# Fitting a nanobody to the strands of a YtkA-like domain

A site built from β-strands poses a mixed chemical problem. On this target, a YtkA-like domain-containing protein from a Gammaproteobacteria bacterium, greasy isoleucines lie among charged side chains and polar backbone groups. A binder has to cover that surface while compensating for the water it strips away.

Every structure and ranking here was computed, and none was measured in an experiment.

Target: MHLNHYPLTIISYLFYSVIVPTIHAEESPDIVVETASGWTIHIDSEVSPLRINQIHSWRIEIRDSNSALVPNALLEVEGGMPDHNHGLPTQPRVTAEIAPGTYLLQGVRFHMPGRWRMQFIISTKDQEEIGIASFEL

Starting nanobody: EVQLVESGGGLVQAGGSLRLFCAASGFTVSGEDMAWLRQAPGKRREWVALITFDDKTRYAKSVKDRFTISRDNAKNTVSLQMNSLKPEDTAIYFCAKLNLGDDPSSISWGQGTQVTVSS

Folding the sequences together gives this model.
Amino acid sequence: MHLNHYPLTIISYLFYSVIVPTIHAEESPDIVVETASGWTIHIDSEVSPLRINQIHSWRIEIRDSNSALVPNALLEVEGGMPDHNHGLPTQPRVTAEIAPGTYLLQGVRFHMPGRWRMQFIISTKDQEEIGIASFEL
Amino acid sequence: EVQLVESGGGLVQAGGSLRLFCAASGFTVSGEDMAWLRQAPGKRREWVALITFDDKTRYAKSVKDRFTISRDNAKNTVSLQMNSLKPEDTAIYFCAKLNLGDDPSSISWGQGTQVTVSS
Repeated sequence: MHLNHYPLTIISYLFYSVIVPTIHAEESPDIVVETASGWTIHIDSEVSPLRINQIHSWRIEIRDSNSALVPNALLEVEGGMPDHNHGLPTQPRVTAEIAPGTYLLQGVRFHMPGRWRMQFIISTKDQEEIGIASFEL
Repeated sequence: EVQLVESGGGLVQAGGSLRLFCAASGFTVSGEDMAWLRQAPGKRREWVALITFDDKTRYAKSVKDRFTISRDNAKNTVSLQMNSLKPEDTAIYFCAKLNLGDDPSSISWGQGTQVTVSS
């Protein structure tokens, strides 16, 4: 019996590793961002792997520090390239909450290779949260 | 090797001002997203101020127009000017480097500095 638990990822990635083989080339996995207050932002991209100049959408699930879904939030997303001091070539916007706590972000496009940074600002009636993700294309 | 050391906290009366400093080592603050957070007794940690890699700033609604975040690239520091302090600003204040990545454990924190605002 080969237990592939890496533990490394025991918390959030436990479900991910149940099906996925332990040996793989770097695929474009879901992006998971934790805020400083312990919220999670789980990003499921319409396209995998991410590709330059392909306009697409993200489905974004937000959970609070108790893993409860966070519905009815205002989600603002900004992005850019720190090494090139450039923003996104588009202005992605959340166009819908497609299920409780899951938001559709439309208009995502990355126009050049390099390090990208995405900032997520989540506002509810009494709270603001910030998450930041980066990745290389 | 990344280290953040906060200083400048203390006791101040309501309406007063304090300036916090965050000395960074092991990386340069220029080109990074840097933040101040705080944690009051019995409450969860909350963000206070953000300065992005391109020097844009954002503030929590509770401190907007009273607090100012800035960085000094020559000294490799980030600071937080706090004016018109209120008792509800009492907390431990932390400087953070917000790592640009999908690894939540990569946020780097200082040890914090206590700010106490007496009424």

Residues are numbered sequentially along each chain, without an antibody numbering scheme. Each variant was made from the best design so far and compared with it.

## 1. I107→W

The CDR3 mutation I107→W ranked about the same as the start and was not kept. Isoleucine had only grazed target E34 and A36, and tryptophan merely brushed A36. Other contacts came and went, but the larger ring found little to rest on.

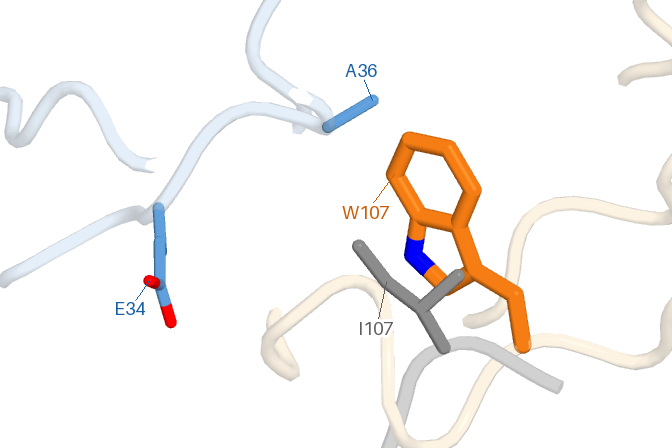
I107→W near target E34 and A36, with the old side chain in gray, the new one in orange and target residues in blue. The close-ups each come from a single predicted structure, whose polar contacts are dashed; some don't hold up in repeat predictions, and the text doesn't count them.

## 2. P104→R

P104→R, also in CDR3, ranked higher and became the best design so far. Proline had rested against target E34, whereas arginine found no lasting partner. The pose shifted, however, and binder S105 and I107 gained hydrogen bonds to target E34. The benefit was probably indirect: replacing a rigid proline may have let the loop settle against the strand.

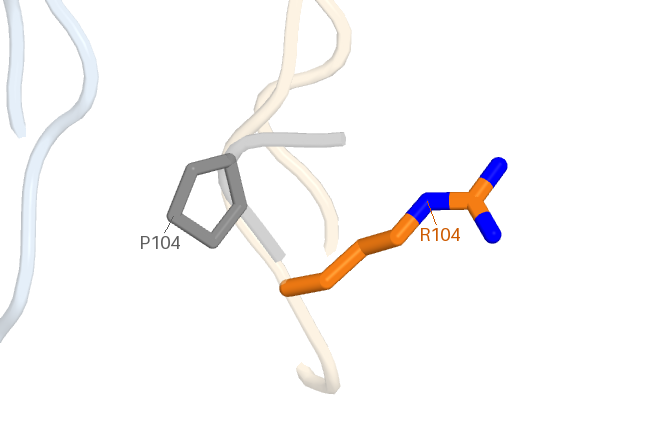
P104→R, with the old binder laid onto the new pose and no target residue near enough to draw.

## 3. L100→T

With L100→T in CDR3, the design ranked lower. Leucine had lain across target I132 and S134, while threonine kept only S134. Binder I107 also lost its backbone hydrogen bond to target E34. The shorter, more polar side chain seemed a poor cover for target I132, even though binder D33 picked up contact there.

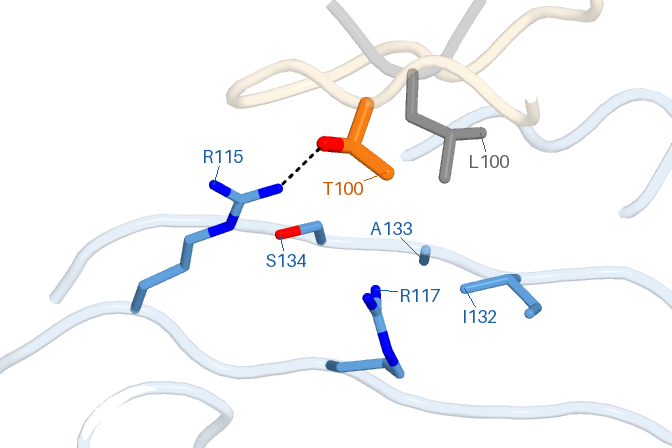
L100→T among target R115, R117, I132, A133 and S134.

## 4. F53→Y

F53→Y in CDR2 was predicted to be harmless but no improvement, so phenylalanine stayed. Both rings sat against target P82 and R117, and the added hydroxyl gained no hydrogen bond. Binder S105 lost its bond to the backbone of target E34 at no evident cost. Either aromatic ring apparently served.

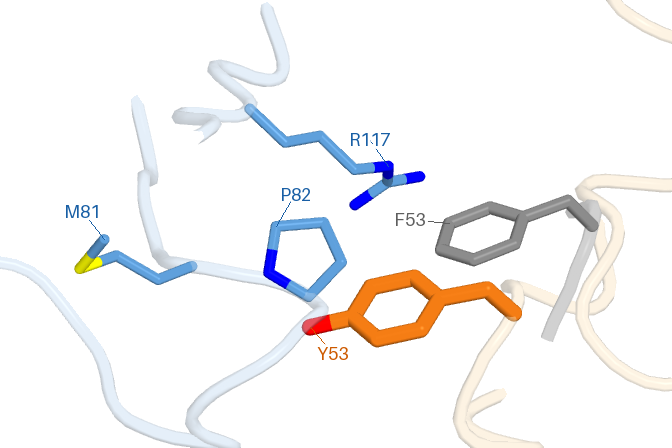
F53→Y beside target M81, P82 and R117.

## 5. R58→L

The ranking hardly moved with R58→L in CDR2, and arginine was retained. It had formed a salt bridge with target E78, hydrogen-bonded to Q119 and leaned on I121 and I130. Leucine only skimmed target Q119 and I130. The contacts do not explain this tolerance, although exposed polar interactions often gain little over those with water.

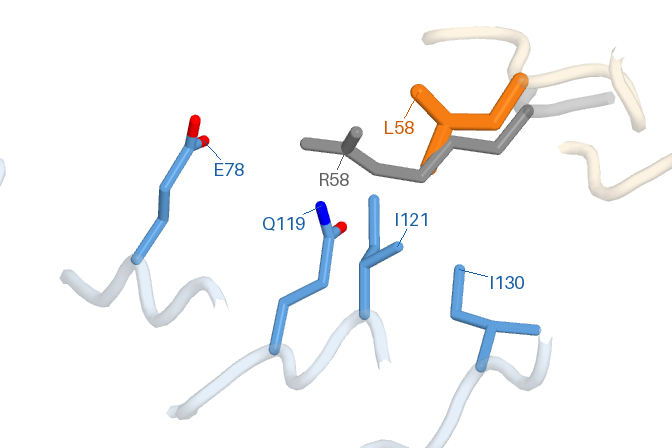
R58→L with target E78, Q119, I121 and I130.

## 6. D54→K

D54→K, a charge reversal in CDR2, ranked far worse. Aspartate had made only glancing contact with target P82, yet the lysine variant could not be placed reliably on the target. So faint a contact cannot account for the drop. The aspartate may have supported the loop's shape or the local charge balance.

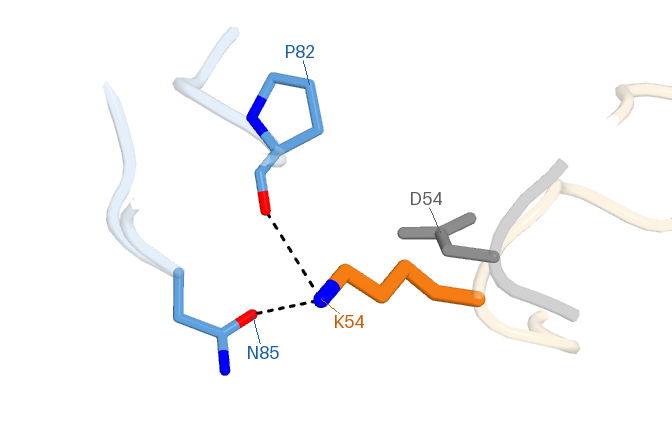
D54→K near target P82 and N85.

## 7. D54→M

At the same position, D54→M ranked lower. Methionine reached target H86 and G87, but the pose shifted, separating binder I107 from target E34 and binder R58 from target I130. Both replacements removed a short, acidic side chain, which suggests that aspartate supplied something new packing could not replace.

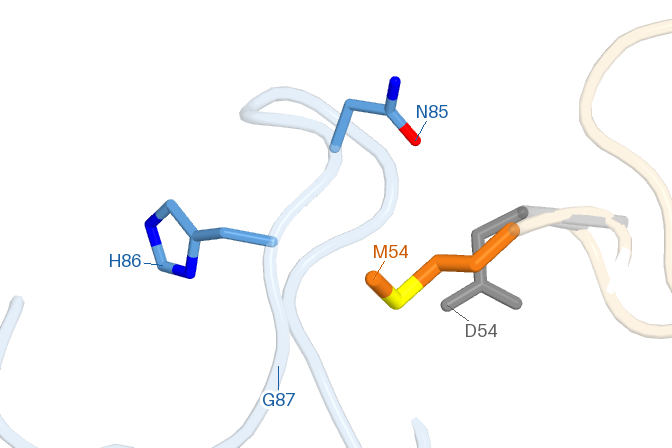
D54→M near target N85, H86 and G87, with the old binder laid onto the new pose.

## 8. L100→H

The L100→H variant was predicted to bind more weakly. Histidine preserved leucine's contacts with target I132 and S134 and even added a hydrogen bond to the I132 backbone. Taken with threonine, this suggests a preference for a nonpolar side chain, perhaps because burying polar atoms cost more than the bond returned.

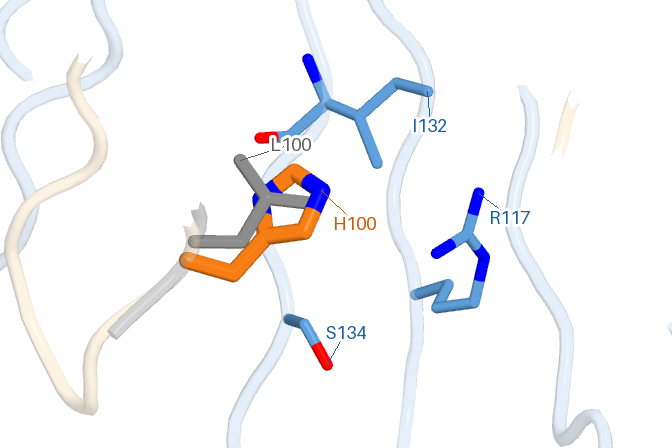
L100→H beside target R117, I132 and S134.

## 9. D33→G

D33→G in CDR1 was predicted to be very harmful. Aspartate had formed a salt bridge with target R117, and with glycine no dependable binding arrangement emerged. That charge pairing plausibly helped position the nanobody, although glycine may also have loosened the binder's own backbone.

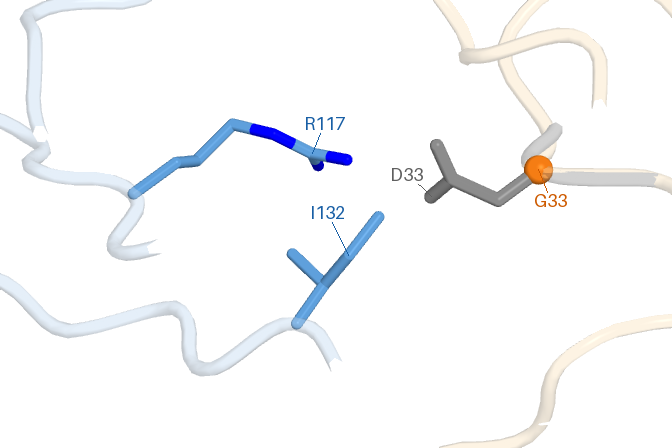
D33→G near target R117 and I132, with the variant laid onto the earlier design's pose.

## 10. D103→G

The same substitution in CDR3, D103→G, ranked better and was carried forward with P104→R. This aspartate had lacked a stable partner, while glycine made backbone-to-backbone hydrogen bonds with target V32 and S134. Neighboring binder D102 also gained a hydrogen bond to the backbone of target E136.

Glycine's small size and wide range of backbone angles probably let the loop approach more closely. Removing a negative charge near an acidic surface may have helped too.

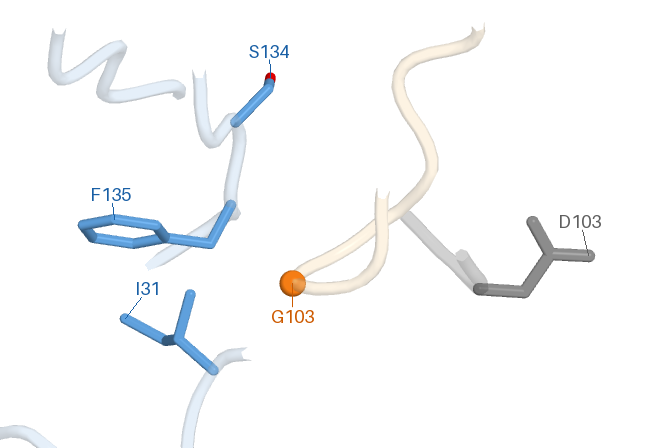
D103→G near target I31, S134 and F135, with the old binder laid onto the new pose.

## 11. L50→A

L50→A in CDR2 ranked far lower than the new best design so far. Leucine had pressed against target I130, and alanine made no consistent contact. Binder R58 also lost its polar links to target E78 and Q119. Since variant 5 had tolerated losing those, the missing hydrophobic contact was the likelier cause.

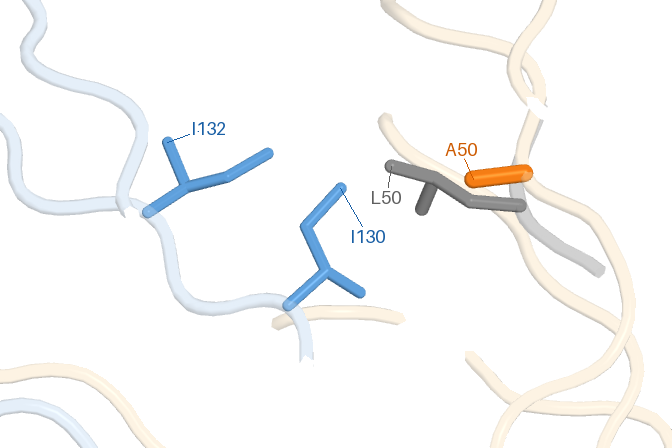
L50→A beside target I130 and I132.

## 12. L50→E

L50→E was expected to give a much weaker binder. Glutamate traded leucine's contact with target I130 for a salt bridge with R117. The pose shifted, and binder framework residues L37 and W47 came away from target A36. As with alanine, the result pointed to a need for nonpolar bulk against target I130, which a new charge pair did not meet.

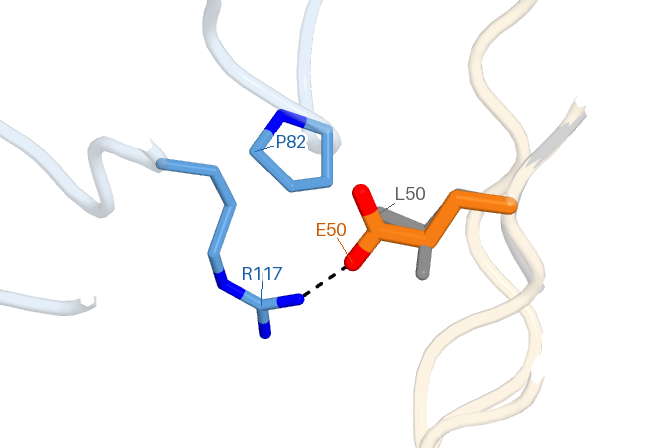
L50→E near target P82 and R117, with the old binder laid onto the new pose.

## 13. R104→L

Back in CDR3, R104→L ranked far worse. Although arginine had no steady partner when introduced, by now it hydrogen-bonded to the backbone of target P29 and D30 and lay along V32. Leucine managed only a light touch on target V32. Arginine's reach and its ability to donate hydrogen bonds had apparently become important in this loop.

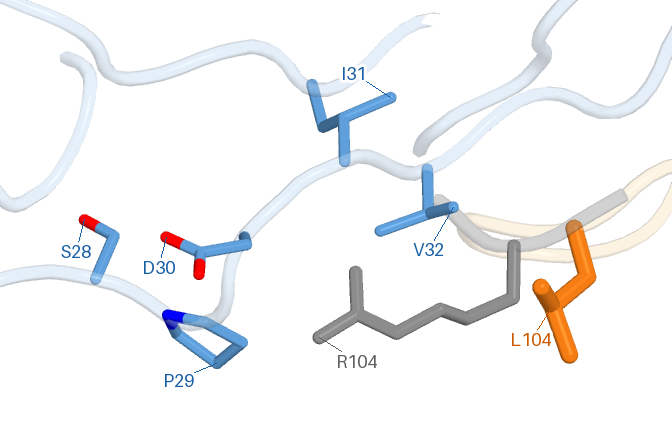
R104→L alongside target S28, P29, D30, I31 and V32.

## 14. I107→W

Made this time in a binder carrying G103 and R104, I107→W was predicted to bind more tightly and was kept. Isoleucine now sat against target E34, T35 and A36, with its backbone hydrogen-bonded to E34. Tryptophan preserved all of this and added a hydrogen bond to the E34 backbone. Binder W109 also gained packing and a hydrogen bond at target A36, while binder W47 lost contact there.

The same mutation had been neutral in variant 1. The intervening changes had probably brought this position close enough for the large ring to be useful.

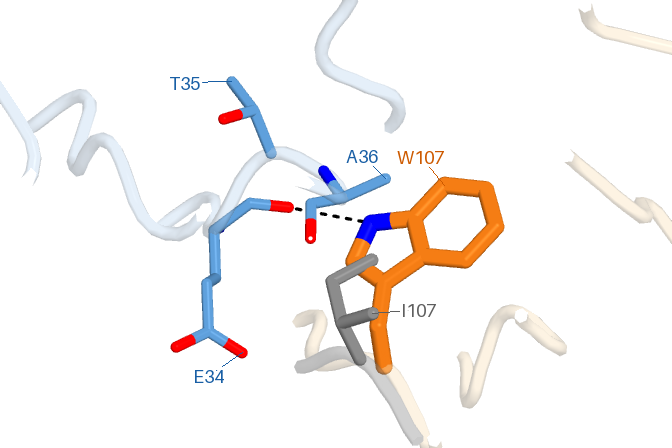
I107→W beside target E34, T35 and A36.

## 15. S105→M

S105→M in CDR3 ranked lower, so serine stayed. Both residues paired their backbone with that of target V32 and E34. Serine made further hydrogen bonds to the backbone of target E34 and I132, which methionine exchanged for packing against V33 and A133. Binder L100 also lost contact with target I132 and A133. A small hydroxyl seemed to suit this space better than a long, greasy chain.

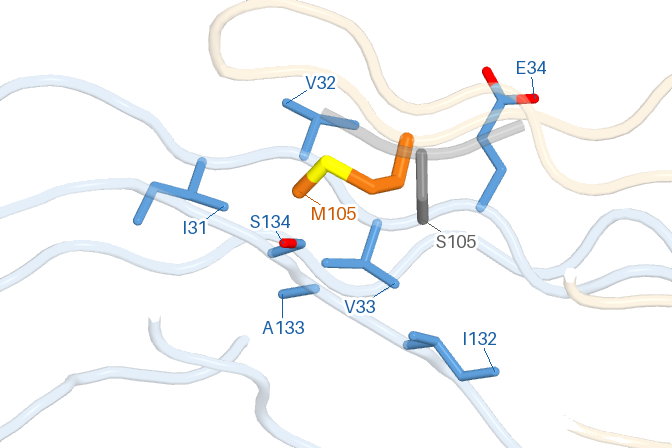
S105→M among target I31 to E34 and I132 to S134.

## The final design and what the target favors

The best design overall was variant 14, carrying D103→G/P104→R/I107→W. It ranked far higher than the start, and its interface was predicted with confidence.

Final nanobody: EVQLVESGGGLVQAGGSLRLFCAASGFTVSGEDMAWLRQAPGKRREWVALITFDDKTRYAKSVKDRFTISRDNAKNTVSLQMNSLKPEDTAIYFCAKLNLGDGRSSWSWGQGTQVTVSS

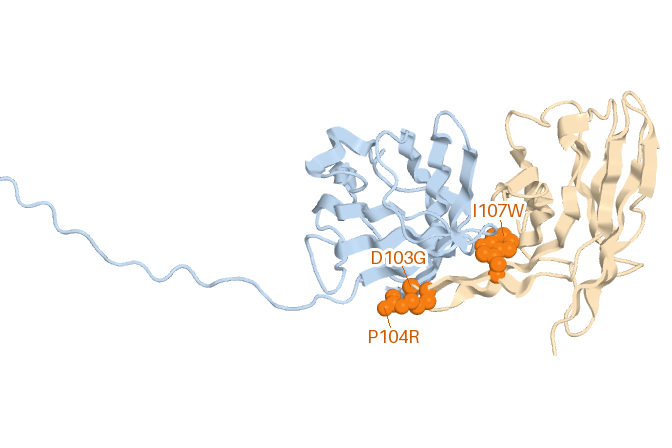
The final complex, with the target in pale blue, the binder in pale orange and side chains that differ from the start as orange spheres.

The predictions favor a CDR3 that hydrogen-bonds to the target's backbone around V32, E34 and S134. On the binder, that means glycine at 103 for a close approach, arginine at 104 to reach target P29 and D30, and a small hydroxyl at 105. Tryptophan at binder position 107 is favored once that loop is in place.

Elsewhere, they favor leucines at binder positions 50 and 100 to cover target I130 and I132, and aspartate at 33 to pair with target R117. Binder D54 is worth keeping despite its scant contact. There is more freedom at binder position 53, which accepted phenylalanine or tyrosine, and at 58, which accepted arginine or leucine.

The binder changes to avoid are small or polar replacements for those leucines, loss of the aspartates at 33 and 54, and greasy side chains at 104 or 105. An added salt bridge or hydrogen bond is not predicted to help when it comes at the expense of nonpolar cover for the target's isoleucines.